# Minibinder mutants against an archaeal MmcB family DNA repair protein

The target was an MmcB family DNA repair protein from an archaeon.

Target sequence: MSKDKITALEIKHALMYYFRFKRQWICASECLQNDVMAITNKGVIEVEVKISKYDLWKGEAKKRKHKWYKVGVNAHYNYLIPNKFYICIPTYLLEEAEKWVSEINKKYGIILYNKKLWIGNSIYIKKSAQILCKTFNEGLKESIMKRVCSENIGLIGNLLEENNE

Starting binder sequence: SEKERLQRIFDRLLKQFEGLTDKALEFVQKGSTKAEREELVAKLRKVHDEVMAKLGDTGSNKAFDLLTMIQAIINKVQNDQ

Computed backbone of the complex, before any changes:
């Protein structure tokens, strides 16, 4: 029963594992108010992690960025829009995620997290995202890379505090 | 607490920024005059400066992200015809 509880953090970890080690992409968590972002050879992917129906409809659906993502095409200077967007959810929320994508933006993809599998197999692309923006955003890429650096510094600092206790 | 005070400041500034992004999106979709763009940029810079003044020294990734997002919208409004 307790082993069935899924946290947003473990999904973020699995996504980063998948992006970095399975796909060989640079990725960061908590960048520009987004859960996970990755740099690919075709552009930037944003992934938002939701573990509840409430957060999906009352939290994520209300973010203003989705208005921008709907307009997104042909904007040379739109530095905030990823090239692709995915919602990532545990397998038990698949129907709700499909409904959410259909109502919010049909270009969005869906990623499933299966806690029962080894971390390297736990991420599954259920629906491939369509392109939101053709422009590969160098500013967004730079923000992701800087965030990797700042997160590494923070983690090292946490290890130093643990060793002193 | 100081953390709660800083969070309230961040939430207020984020909300102001988000309201300004609604206007910026309207300009992208429907066009704008030079005067309208200059007015919006001035409002965005004011929010940017307040983020720097009240949150800039906190070492906050949230504050850095907000500054980055504001500058990106300023650049968009200035470079979009």
């Amino acid at each position: 029963m307790s082993k069935d509880k899924i946290t947003a953090l473990e999904i973020k970890h699995a996504l980063m594992y998948y992006f970095r080690f399975k796909r060989q992409w640079i990725c960061a968590s908590e960048c520009l108010q987004n859960d996970v972002m990755a740099i690919t050879n075709k552009g930037v992917i944003e992934v938002e992690v939701k573990i509840s129906k409430y957060d999906l409809w009352k939290g994520e659906a209300k973010k203003r960025k989705h208005k921008w993502y709907k307009v997104g095409v042909n904007a040379h200077y739109n530095y905030l829009i990823p090239n692709k967007f995915y919602i990532c959810i545990p397998t038990y929320l698949l129907e709700e995620a499909e409904k959410w994508v259909s109502e919010i933006n049909k270009k969005y993809g869906i990623i499933l997290y299966n806690k029962k599998l080894w971390i390297g197999n736990s991420i599954y692309i259920k629906k491939s995202a369509q392109i939101l923006c053709k422009t590969f955003n160098e500013g967004l890429k730079e923000s992701i890379m800087k965030r990797v650096c700042s997160e590494n510094i923070g983690l090292i600092g946490n290890l130093l505090e643990e060793n002193n206790e | 607490s100081e953390k709660e005070r800083l969070q309230r400041i961040f939430d207020r500034l984020l909300k102001q920024f988000e309201g300004l992004t609604d206007k910026a999106l309207e300009f992208v979709q429907k066009g704008s005059t030079k005067a309208e763009r200059e007015e919006l940029v001035a409002k965005l810079r004011k929010v940017h400066d307040e983020v720097m003044a009240k949150l800039g020294d906190t070492g906050s990734n949230k504050a850095f992200d907000l500054l980055t997002m504001i500058q990106a919208i300023i650049n968009k409004v200035q470079n979009d015809q």

All structures and binding outcomes here are computed predictions, not measurements.

## A24M and N61D

In the starting binder, A24 on helix 1 rested against target W68, while N61 on helix 3 touched target R147 and hydrogen-bonded to E151. The mutant ranked worse, so the starting design remained the baseline. It could not be placed reliably on the target. Aspartate may have repelled target E151, or methionine may have crowded W68.

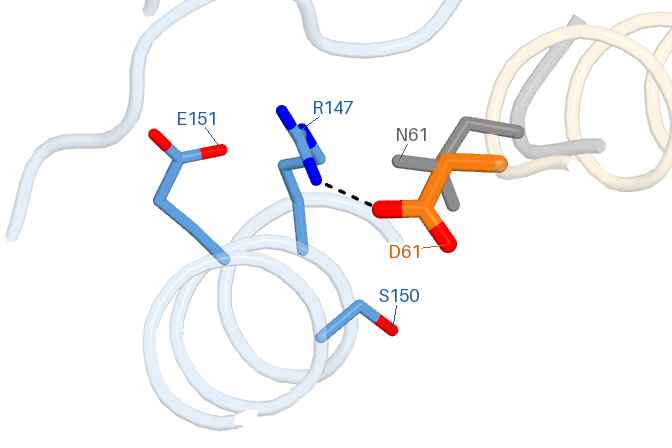
Binder N61D near target R147, S150 and E151, with the old side chain gray, the new one orange and target residues blue. Each close-up shows one of several predicted models, with close polar atoms joined by dashes; only those that persist from model to model count as bonds in the text.

## Q29N and D65L

Binder Q29 on helix 1 touched target V71. D65 on helix 3 lay against target L32, hydrogen-bonded to the backbone of L32 and Q33, and formed a salt bridge with R147. The pair brought a large predicted loss, with no dependable model of the complex. A leucine side chain cannot make those polar contacts, a likely cause, although shortening Q29 may have contributed.

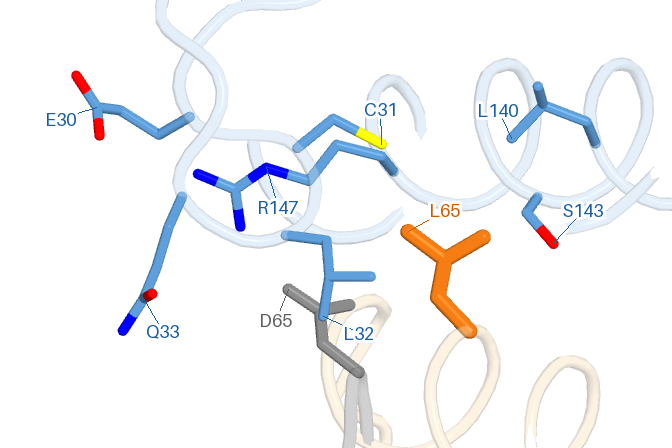
Binder D65L with target residues including L32, Q33 and R147.

## D65L and N79H

This mutant combined the same substitution of binder D65 with one at N79, which met target Y77 from the end of helix 3. It ranked far worse, and its placement was uncertain. Similar losses with different partner mutations pointed to D65L, though it was not tested alone.

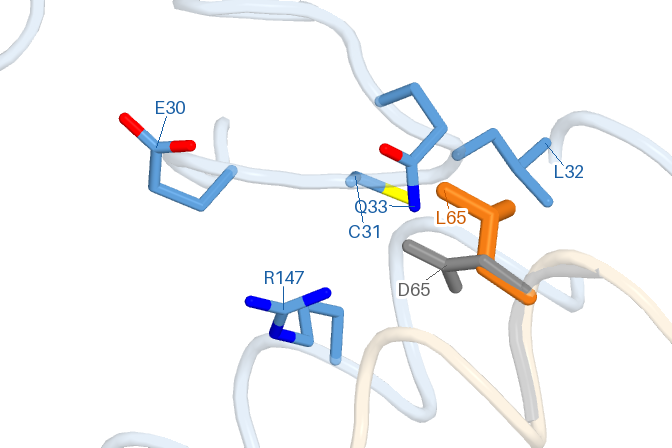
Binder D65L, laid onto the earlier design's pose, near target L32, Q33 and R147.

## L14Q

Binder L14 on helix 1 had no consistent contact with the target. With glutamine there, predicted binding improved, and L14Q entered the baseline. Q14 hydrogen-bonded to target Q33, while binder T21 eased away from target W68. The amide probably helped by engaging a polar partner that leucine could not bond with.

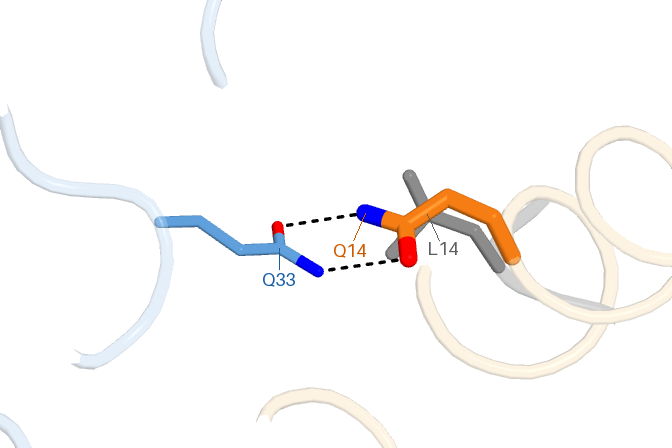
Binder L14Q beside target Q33.

## T21K

On helix 1, binder T21 only grazed target R64 and W68. Lysine greatly reduced predicted binding, and no convincing bound arrangement emerged. A long, positive side chain may have been repelled by target R64 or lacked room beside W68, so even a marginal contact can mark a sensitive position.

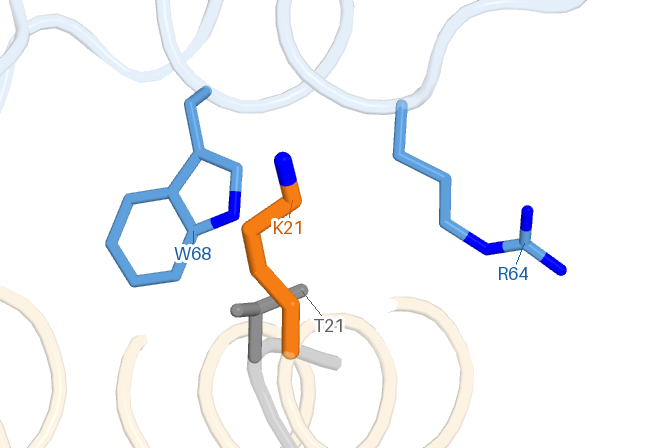
Binder T21K with target R64 and W68.

## Q81L

Q81, in the loop at the binder's C terminus, made no lasting target contact. Predicted binding was essentially unchanged by leucine, and the mutation was not kept. L81 also found no regular partner, probably because it lay too far from the interface.

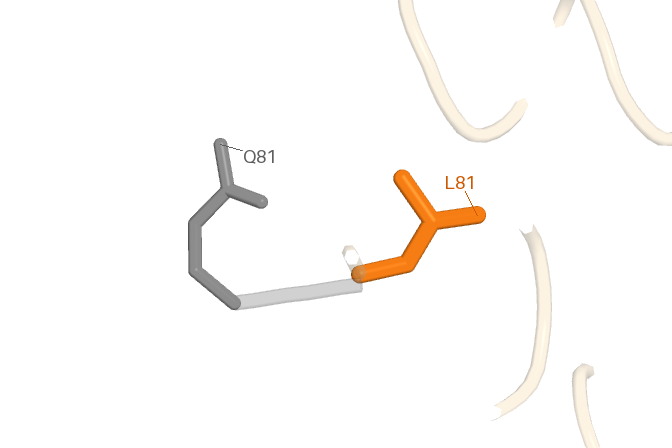
Binder Q81L, with the old binder laid onto the new pose and no target residue close enough to draw.

## D22Y

Binder D22 on helix 1 sat against target R64 and formed a salt bridge with it. The tyrosine mutant ranked far worse than the baseline. Its contacts could not be assigned reliably, but a bulky neutral ring would forfeit the charge pairing and might not fit the space.

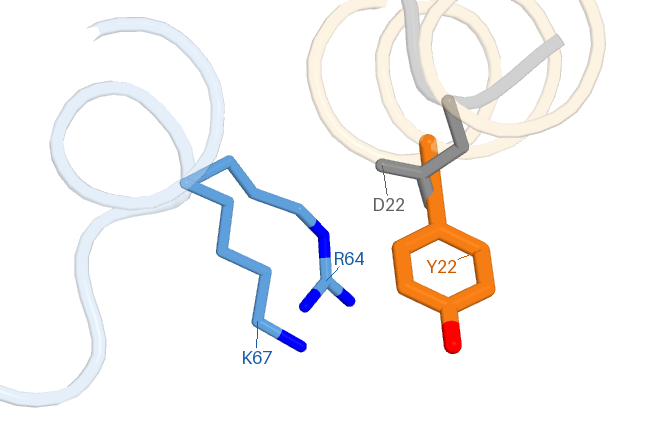
Binder D22Y near target R64 and K67.

## L25P

From helix 1, binder L25 nestled among target K67, W68 and V71. Proline caused a large predicted loss and left the binding mode unresolved. It probably both removed hydrophobic packing and distorted the helix, since proline lacks the backbone NH needed for helical hydrogen bonding.

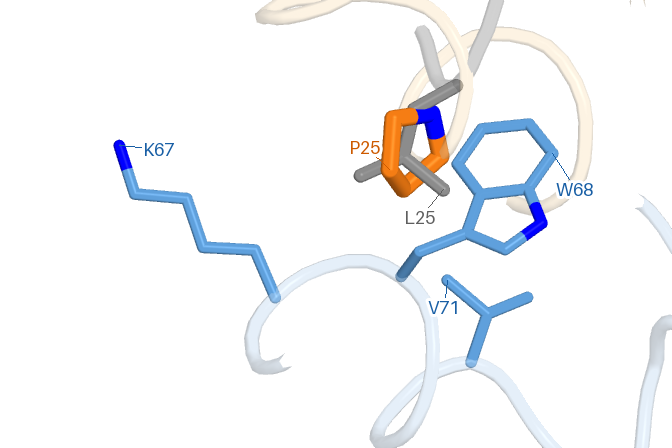
Binder L25P with target K67, W68 and V71.

## I73L and K76V

On binder helix 3, I73 touched target W68 and K76 lay along target Y77. This mutant ranked better, and both mutations were carried forward. L73 kept the contact with target W68 and added Y79, which V76 also touched. These nonpolar side chains may have fitted the aromatic patch more closely, but their separate contributions were unknown.

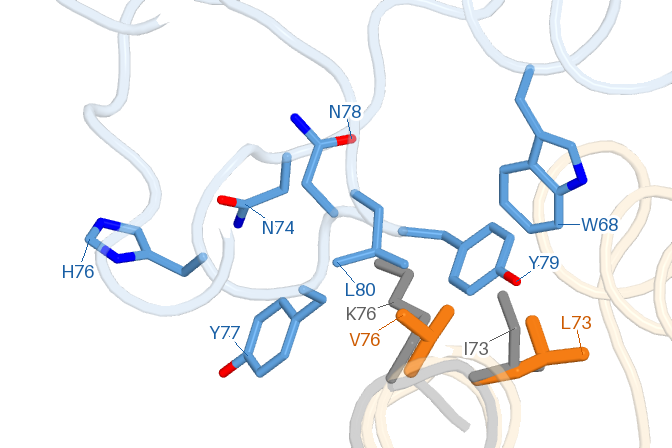
Binder I73L and K76V amid target residues including W68, Y77 and Y79.

## D22Y and D65I

Binder D22 paired with target R64, while binder D65 paired with target R147 and hydrogen-bonded to the L32 backbone. Replacing both sharply reduced predicted binding, leaving no trustworthy complex. D22Y had already produced a large loss alone, so any added cost of isoleucine could not be separated out.

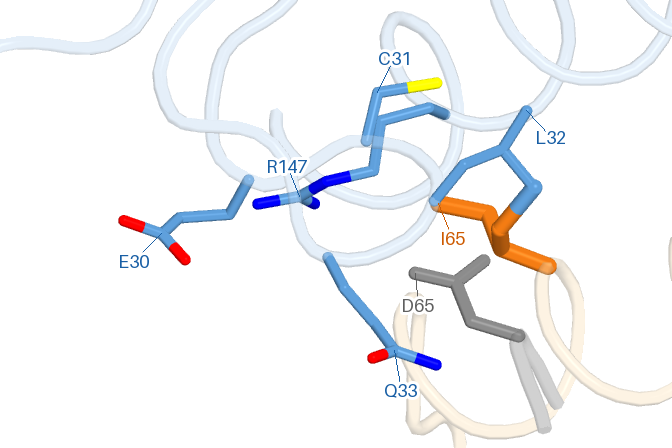
Binder D65I near target L32, Q33 and R147.

## T21I and D22R

Binder T21 lay at the fringe of target R64 and W68, and neighboring D22 held the salt bridge to R64. The result was a large predicted loss. Both new residues touched target R64, but R22 brought positive charge against positive charge, the likeliest cause. Binder E18 and L25 lost their packing against target R64 and V71, respectively, while binder V76 gained contacts with target W68 and N78.

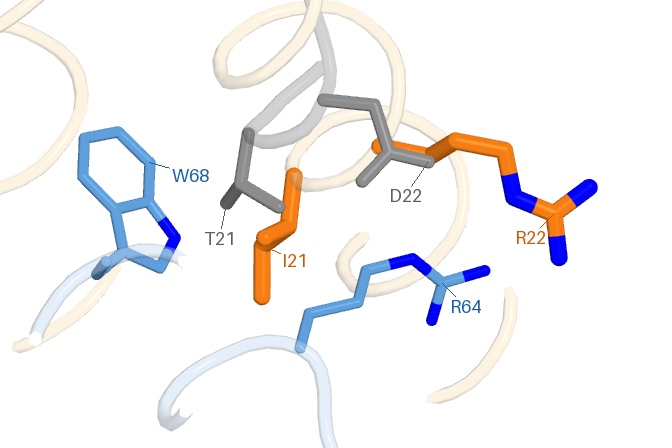
Binder T21I and D22R with target R64 and W68.

## L25Q and M69E

Binder L25 contacted target K67, W68 and V71. On helix 3, M69 lay against target L32, Q33 and L80, with a backbone hydrogen bond to Y79. The mutant ranked far worse and had no well-defined position on the target. Putting an amide and a charge into largely hydrophobic contacts was probably costly, though either mutation could have dominated.

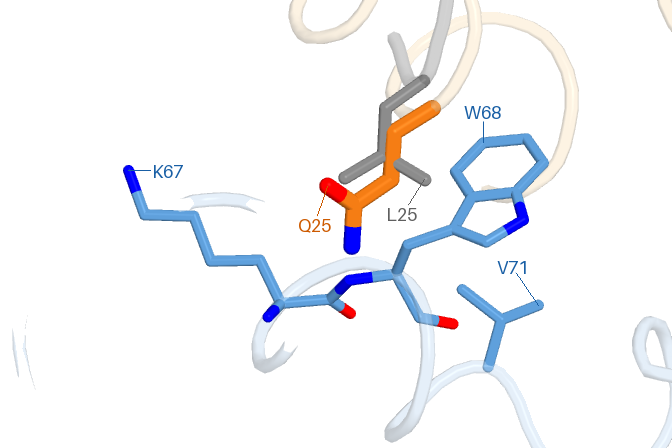
Binder L25Q beside target K67, W68 and V71.

## Q14M and A24D

Binder Q14 hydrogen-bonded to target Q33, and binder A24 touched target W68. Predicted binding was greatly reduced. M14 had no steady partner, while D24 hydrogen-bonded to target H76. Binder D65 gained a hydrogen bond to target Q33, but binder E18 lost a backbone hydrogen bond to target R64, and binder Q29 and M69 lost contact with target V71 and L32, respectively. The new bonds apparently could not offset removing the Q14 amide, placing a charge beside tryptophan, or both.

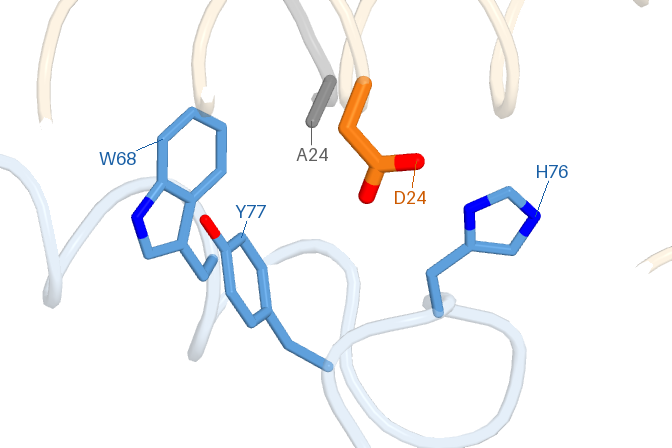
Binder A24D near target W68, H76 and Y77.

## N61H and F64E

On helix 3, binder N61 touched target R147, made a backbone hydrogen bond with it, and hydrogen-bonded to S150 and E151. Binder F64 had no persistent target contact. The pair gave a predicted gain and joined the baseline. H61 retained only the packing against target R147, E64 made no steady contact, and binder D65 lost its salt bridge to R147. These contacts did not explain the improvement.

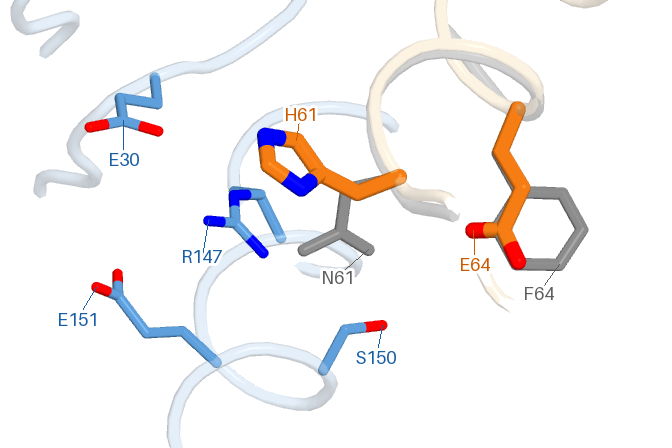
Binder N61H and F64E with target E30, R147, S150 and E151.

## M69H

Binder M69 was bordered by target L32, Q33 and L80. The histidine mutant ranked about the same, so the baseline kept methionine. H69 preserved those contacts, touched target Y79, and hydrogen-bonded to Y79 and the L32 backbone. The cost of burying a polar ring may have cancelled the benefit of the new bonds.

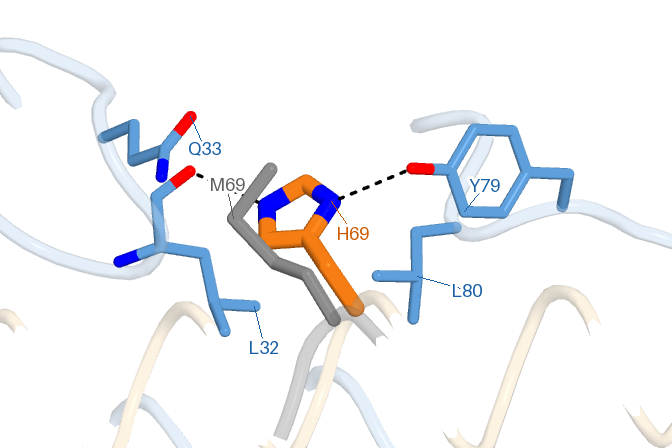
Binder M69H among target L32, Q33, Y79 and L80.

## L14Q, N61H, F64E, I73L and K76V together

The best design carried these five mutations. It ranked far better than the start, and its interface was predicted with confidence.

Final binder sequence: SEKERLQRIFDRLQKQFEGLTDKALEFVQKGSTKAEREELVAKLRKVHDEVMAKLGDTGSHKAEDLLTMIQALINVVQNDQ

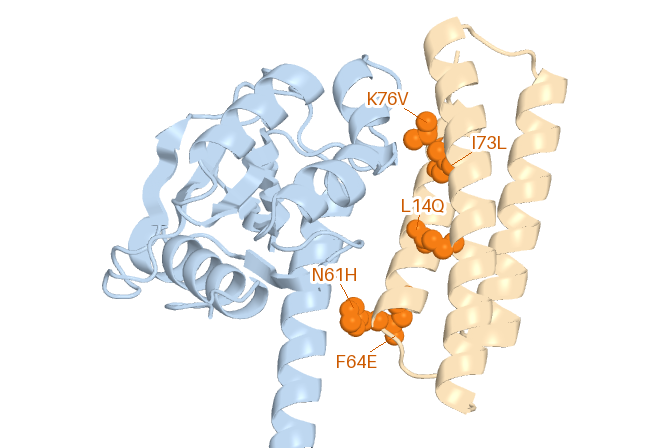
The whole final complex, with the target pale blue, the binder pale orange and side chains that differ from the start as orange spheres.

## What the predictions favored

On binder helix 1, the predictions favored glutamine at 14 for target Q33 and acidic residues at 18 and 22 for target R64, with direct evidence for keeping D22. Nonpolar A24, L25 and V28 covered target W68, with binder Q29 beside target V71.

On helix 3, they favored aspartate at 65, probably for its hydrogen bond to the target L32 backbone, since the best design lacked its salt bridge. Binder T68, M69 and A72 covered the area around target L32 and L80, and histidine was tolerated at 69. Binder L73 and V76 together suited target W68, Y77 and Y79. Binder H61 and E64 were also favored as a pair, for unclear reasons.

The predictions argued against lysine at binder position 21, tyrosine at 22 and proline at 25. With less certainty, because the evidence came from paired mutations, they also argued against positive charge at 22, bulk or charge at 24, glutamine at 25, acidic residues at 61 or 69, and hydrophobic replacements for D65.